# Reshaping a minibinder against an SMI1/KNR4 family protein

The binder covered a mixed surface on an SMI1/KNR4 family protein from Pseudoteredinibacter: an acidic helix, an adjoining loop of leucines and proline, and nearby loops bearing charged and polar side chains. A 64-residue minibinder, it faced this surface mainly with its second and third helices.

Target sequence: MALNEDFEEVLEALQEIAERVPVPLDLPEHDDLVDIEEAILLPIPPIYRDFLLHASDLIIGSLEPATAADPSSHSYLADMAPEAWQRGLSRELLPICPCPEGYYAVNQDDEIVLWHFDGNTEEAAESIWHWARDIWANS

Starting binder: NPNYSAEELLRRVREALAEYAKKDPSLAGILARLFESKRKRYFDKGDDARFSEIARKALAILNA

Folding the sequences together gives this model.
């Protein structure tokens, strides 16, 4: 499915600021996301899926979001999710990015929360694209 | 039993989901929708091996 126009503008802005590196990251294909869902048995919600498909190869600032193309990556979503759940993140949430306080995570309605290791949870963004524009881009 | 057929695993997962829903109906609903999607993708198309693998994983989650 094509990326919607508002999110496409966010993607272009992220691409303008992304760091160039000697060994670039790859974007996943649709089947990579199916493999992840079957490995973790939790659906990837549609807006997060679009972010993974279009923006998960970008390197920006100090935050390192989940990736989906390479099972050997430190940030591979199918490894990150069980680790976050073991630390206490709700099994209904998928992590999108670790941070010093805990994890940014997405619910099945594509809303973003910040879950703190101390157990506190707060609203963080309306979608992962808003998180990327407002938080990731300024990290 | 590790030798359950795919059909038996399907029945057992559905039973486990119904039981899990008593303690966590929200997560049970999420898992049920995913599981029924995988039934359509694999079980209904005769891929018993892949379906059974997924079903065993689902049972491990639901019984933990």
């Amino acid at each position: 499915m094509a990326l919607n126009e508002d999110f496409e503008e966010v993607l272009e802005a992220l691409q303008e600021i992304a760091e160039r590196v000697p060994v670039p990251l790859d974007l996943p294909e649709h089947d990579d996301l199916v493999d992840i869902e079957e490995a973790i048995l939790l659906p990837i919600p549609p807006i997060y899926r679009d972010f993974l498909l279009h923006a998960s190869d970008l390197i920006i600032g100090s935050l390192e979001p989940a990736t989906a193309a390479d099972p050997s990556s430190h940030s591979y979503l199918a490894d990150m999710a069980p680790e976050a759940w073991q630390r206490g993140l709700s099994r209904e949430l998928l992590p999108i990015c670790p941070c010093p306080e805990g994890y940014y995570a997405v619910n099945q309605d594509d809303e973003i929360v910040l879950w703190h290791f101390d157990g506190n949870t707060e609203e963080a963004a309306e979608s992962i694209w808003h998180w990327a524009r407002d938080i990731w881009a300024n990290s | 039993n590790p030798n359950y057929s795919a059909e038996e695993l399907l029945r057992r997962v559905r039973e486990a989901l119904a039981e899990y829903a008593k303690k966590d109906p929200s997560l049970a609903g999420i898992l049920a929708r995913l599981f029924e999607s995988k039934r359509k993708r694999y079980f209904d198309k005769g891929d018993d091996a892949r379906f059974s693998e997924i079903a065993r994983k689902a049972l491990a989650i639901l019984n933990a």

All structures and outcomes here came from computational prediction, not from measurement. Each step made a replacement in the best binder so far, called the reference, and was judged against it.

## 1. E53R

Glu53, in the binder's third helix, had no lasting contact with the target. Arginine there was predicted to be harmless but no improvement, so the starting design remained the reference. Arg53 found no steady partner either. Elsewhere, binder Arg50 gained a salt bridge to target Asp35 and binder Lys57 met target Ala39, without evident benefit.

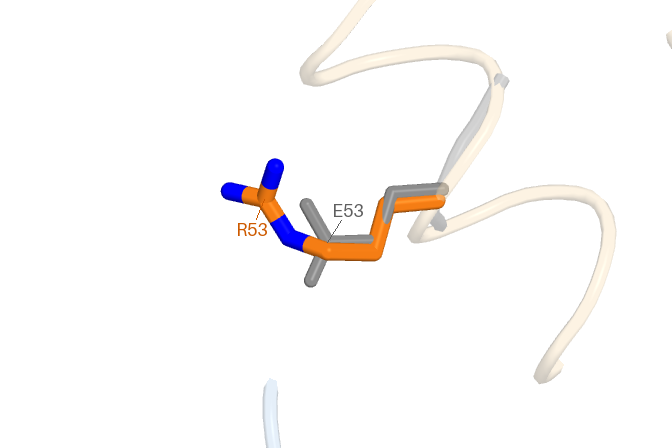
E53R is shown with the old side chain gray and the new one orange; target residues, blue in close-ups, are too distant to appear. Here and below, any dashes link polar atoms that lie close in one sampled model; the discussion ignores those that don't recur across predictions.

## 2. K38M

Binder Lys38, in the second helix, lay against target Glu38 and formed a salt bridge with it. With methionine, computed binding went down sharply. Met38 still touched the glutamate but could not pair with its charge, which probably mattered on this acidic helix. Other contacts rearranged too, with binder Ser26 and Ile30 letting go of target Glu92.

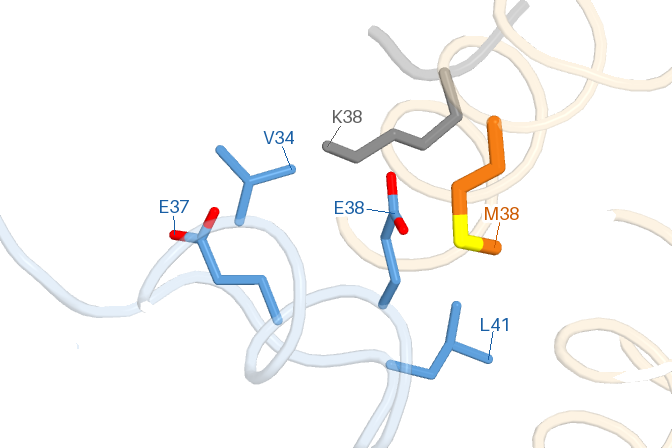
K38M is shown with target Val34, Glu37, Glu38 and Leu41.

## 3. I54N

Ile54, in the binder's third helix, also rested on target Glu38. The asparagine variant underperformed badly in silico. It could not be placed reliably on the target, so contacts cannot explain the loss, though a smaller polar side chain may be a poor substitute for nonpolar packing.

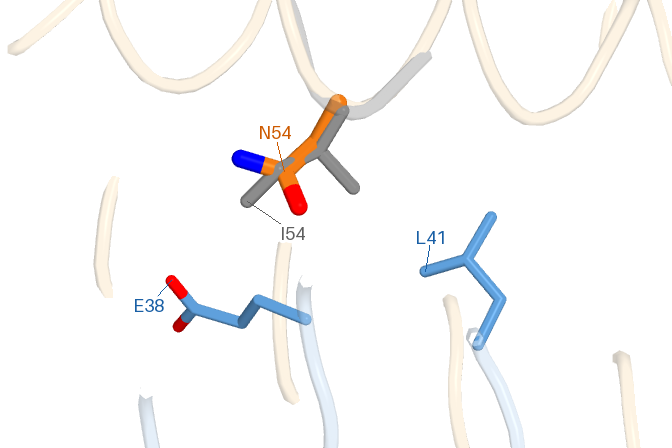
I54N is shown laid onto the reference pose, with target Glu38 and Leu41.

## 4. S26R

Ser26, early in the binder's second helix, made a hydrogen bond to target Glu92. Replacing it with arginine was predicted to destabilize the complex. Arg26 formed salt bridges with target Glu92 and Asp109, but binder Ile30 lost contact with that glutamate. The bulkier side chain may have cost more in fit than it gained in charge pairing.

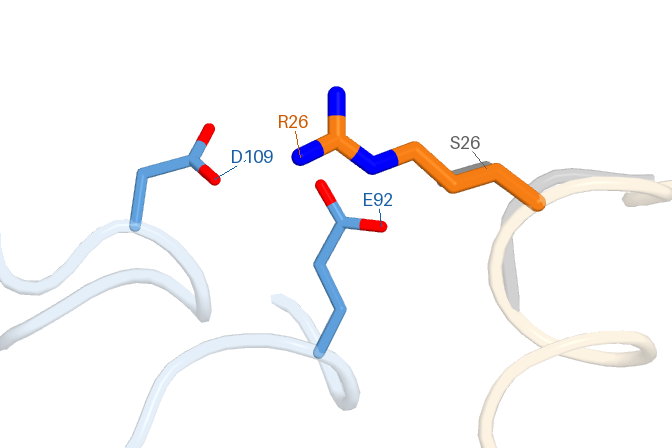
S26R is shown beside target Glu92 and Asp109.

## 5. L31V

Binder Leu31, in the second helix, only grazed target Leu41. Valine was expected to hurt considerably. It kept that faint contact, while binder Ser26 and Ile30 both lost their hold on target Glu92. Valine is shorter, branches near the backbone and suits helices less well, so it may have altered how this helix sat.

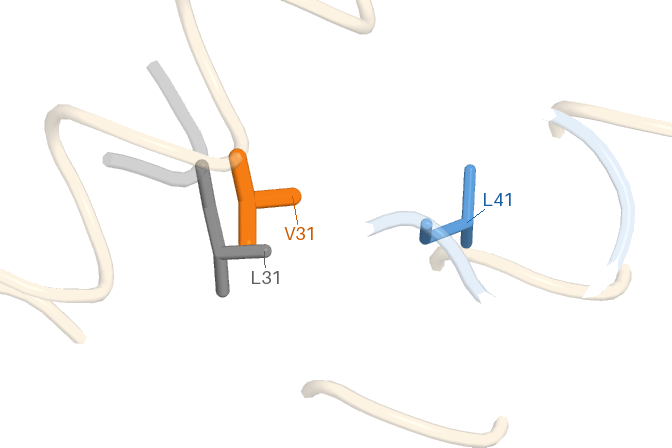
L31V is shown next to target Leu41.

## 6. L27A

Leu27, in the binder's second helix, nestled against target Arg91 and Glu92. Trimming it to alanine was predicted to be very harmful. Ala27 made only a backbone hydrogen bond to target Glu92, suggesting that the leucine's bulk was needed to cover the nonpolar stems of these charged residues.

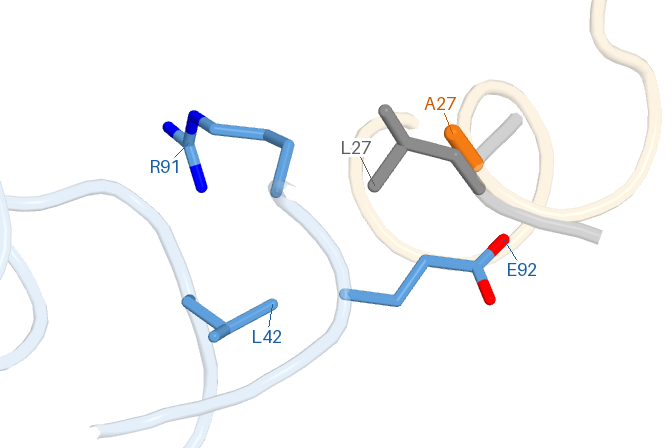
L27A is shown with target Leu42, Arg91 and Glu92.

## 7. A58F

Binder Ala58, in the third helix, scarcely reached target Leu41. The phenylalanine variant outperformed the starting design in silico and became the reference. Phe58 settled against the leucine, and binder Arg41 gained contact with target Val34. The ring probably filled space beside a hydrophobic side chain that alanine had left uncovered.

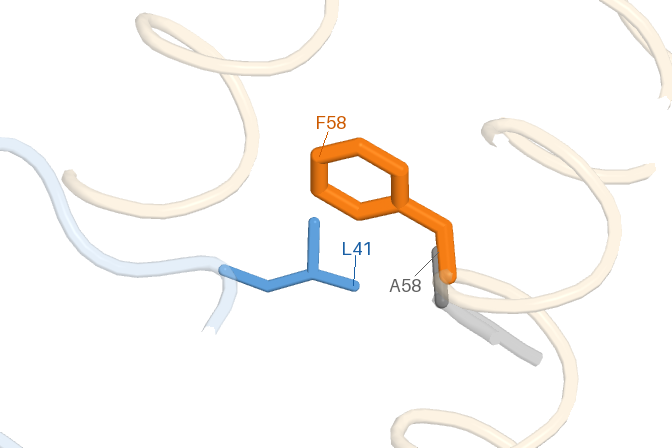
A58F is shown beside target Leu41.

## 8. R50H

Arg50, in the binder's third helix, formed a salt bridge with target Glu38. Histidine left computed binding about level and was not kept. His50 had no stable target contact, so this bridge appeared dispensable, perhaps because binder Lys38 already paired with the same glutamate.

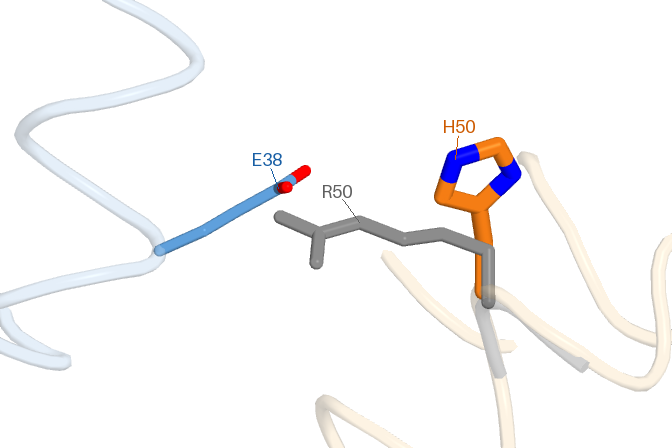
R50H is shown with target Glu38.

## 9. L27R

This step put arginine in place of binder Leu27, which leaned on target Arg91 and Glu92. The replacement was predicted to destabilize the complex severely. Arg27 still lay against the target arginine and made a backbone hydrogen bond to the glutamate, but it brought two positive charges together. Binder Lys57 also lost contact with target Leu41. Taken with the alanine result, this suggested a need for uncharged bulk.

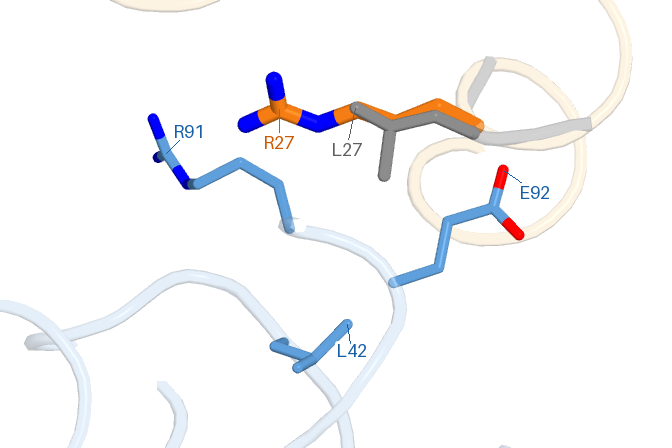
L27R is shown with target Leu42, Arg91 and Glu92.

## 10. I54R

Binder Ile54, resting on target Glu38, was changed to arginine. Computed binding fell steeply. No dependable pose emerged, even though an opposite charge had been offered to the glutamate. Since asparagine had also fared poorly, the position probably favored a nonpolar side chain.

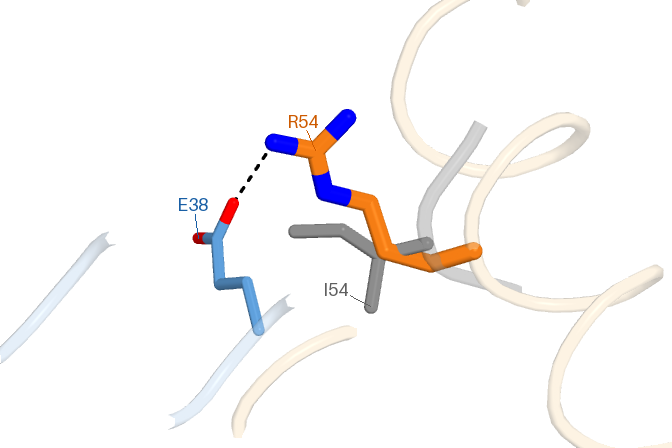
I54R is shown near target Glu38.

## 11. I61F

In the reference, Ile61, near the end of the binder's third helix, contacted target Leu41. Phenylalanine was expected to help, and it joined A58F in a new reference. Phe61 lay against target Arg91 instead, while binder Lys57 lost a hydrogen bond to the backbone of target Glu38. An aromatic face suits an arginine side chain, which may have outweighed that loss.

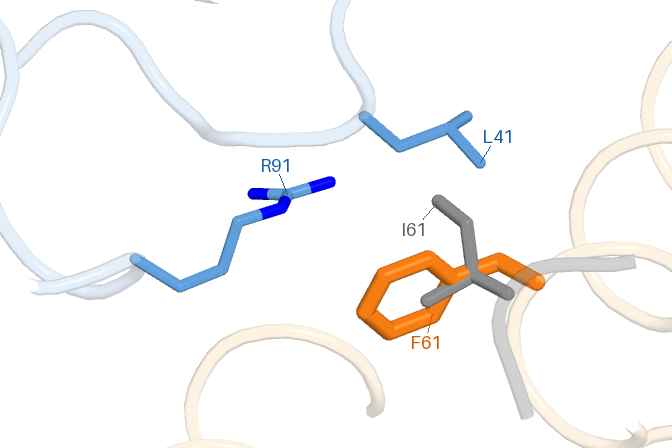
I61F is shown with target Leu41 and Arg91.

## 12. I30R

Ile30, in the binder's second helix, sat among target Pro43, Glu92 and Gln108. The arginine variant underperformed in silico by a wide margin. The binder shifted, with Arg30 touching target Ile59, forming a salt bridge with target Glu64 and hydrogen bonding to the backbone of target Gly61. Binder Leu34 came off target Pro43. The new contacts apparently could not repay the loss of the original packing.

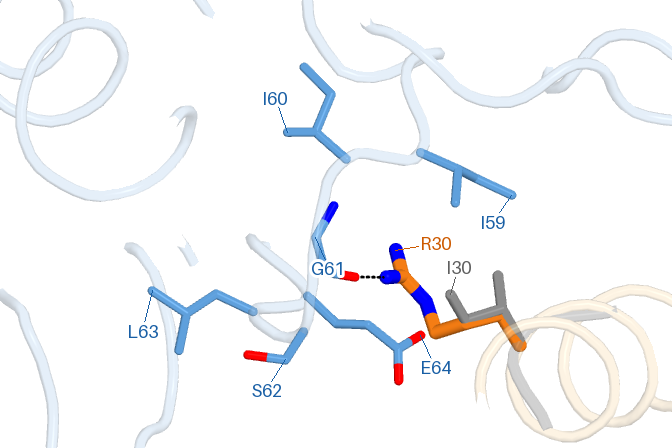
I30R is shown with the old binder laid onto the new pose, beside target residues Ile59 through Glu64.

## 13. D24H

Asp24, in a binder loop, held its negative charge close to that of target Glu92. Histidine was predicted to make little difference, and the reference stood. His24 made no persistent target contact. The repulsion it removed was probably weak, as can happen where water screens the charges.

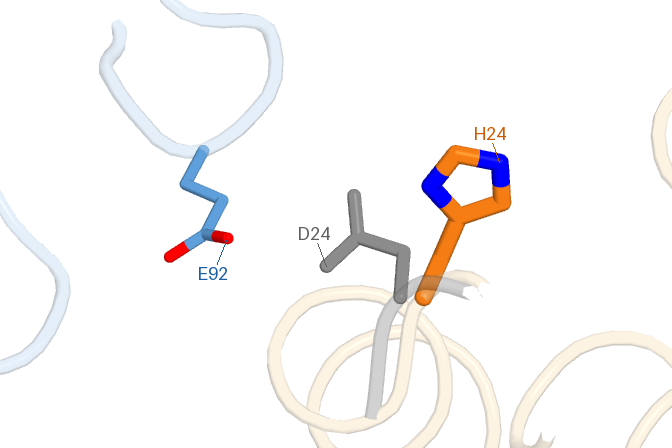
D24H is shown near target Glu92.

## 14. R41M

Binder Arg41, in the second helix, formed a salt bridge with target Asp31 and rested on target Val34. Methionine was expected neither to help nor to hurt, and was not carried forward. Met41 merely brushed target Val34 and Glu38, implying that the arginine's contacts added little overall.

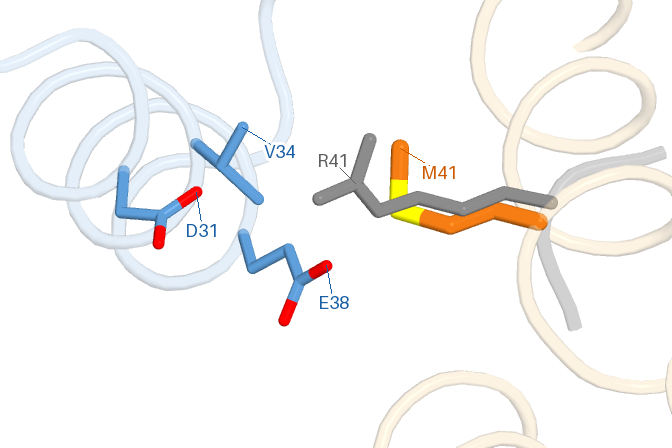
R41M is shown with target Asp31, Val34 and Glu38.

## 15. K38R

Arginine replaced binder Lys38, the neighbor and salt-bridge partner of target Glu38. Computed binding went up, making this variant the reference. Arg38 kept those contacts and added a bridge to target Glu37. Binder Leu34 also reached target Glu37, and binder Phe61 met target Leu41. Arginine's broad charged tip probably spanned the adjacent glutamates better than lysine's single amine.

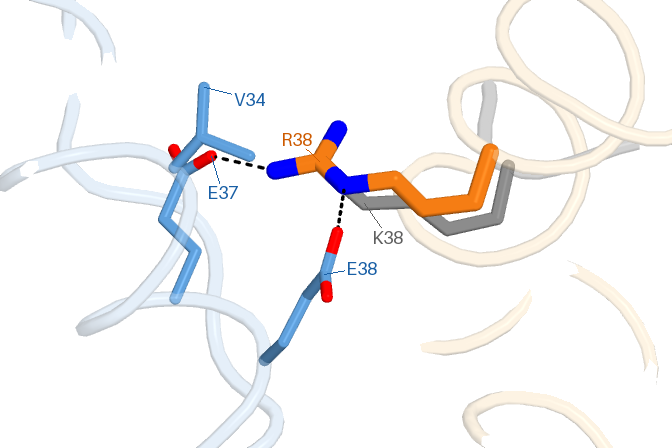
K38R is shown with target Val34, Glu37 and Glu38.

## 16. R38D

Binder Arg38, paired with target Glu37 and Glu38, was changed to aspartate. The charge reversal was predicted to be highly harmful. The binder took a different pose, in which Asp38 lay near another negative residue, target Asp70. Repulsion from the acidic helix was a likely cause, in keeping with the preference for lysine and arginine over methionine here.

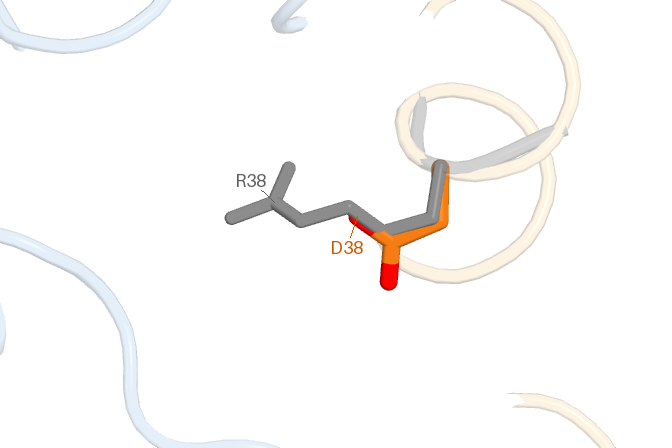
R38D is shown with the old binder laid onto the new pose and no target residue near enough to draw.

## 17. R33V

Arg33, in the binder's second helix, made only glancing contact with target Gln108. The valine variant roughly matched the reference in silico and was not adopted. Val33 had no steady target partner, suggesting that there was little to lose at this position.

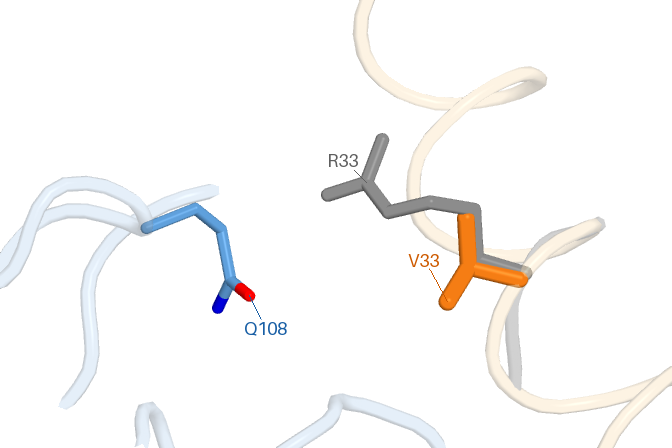
R33V is shown beside target Gln108.

## The resulting design and the target's preferences

The best design was the reference from step 15, A58F+I61F+K38R. It far outperformed the starting binder in silico, and its interface was predicted with confidence.

Final binder: NPNYSAEELLRRVREALAEYAKKDPSLAGILARLFESRRKRYFDKGDDARFSEIARKFLAFLNA

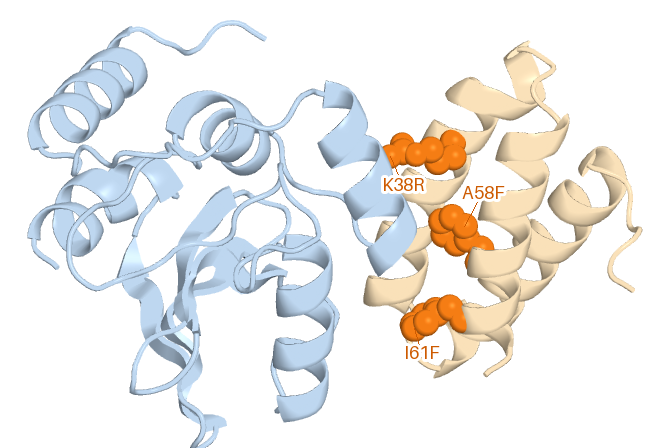
The final complex is shown with the target pale blue, the binder pale orange and the side chains of A58F+I61F+K38R as orange spheres.

The predictions favored a binder that covered the target's Leu41, Leu42 and Pro43 loop and the nearby Arg91 and Glu92 with hydrophobic side chains. Binder Leu27, Ile30 and Leu31 were best left alone, and phenylalanines at binder positions 58 and 61 improved on the original residues. Binder Leu34 and Tyr42 also lined the interface, but were never varied.

Against the acidic helix, the predictions favored a positive charge at binder position 38, preferably arginine, with nonpolar Ile54 resting on target Glu38. Small, polar serine was preferred to arginine at binder position 26. Binder positions 24, 33, 41, 50 and 53 each tolerated the one replacement tried, even where a salt bridge was lost.

On this computed evidence, the binder changes to avoid were shrinking Leu27 or Leu31, removing or reversing the charge at 38, making position 54 polar, and placing arginine at 26, 27 or 30, however inviting the target's nearby acidic residues looked.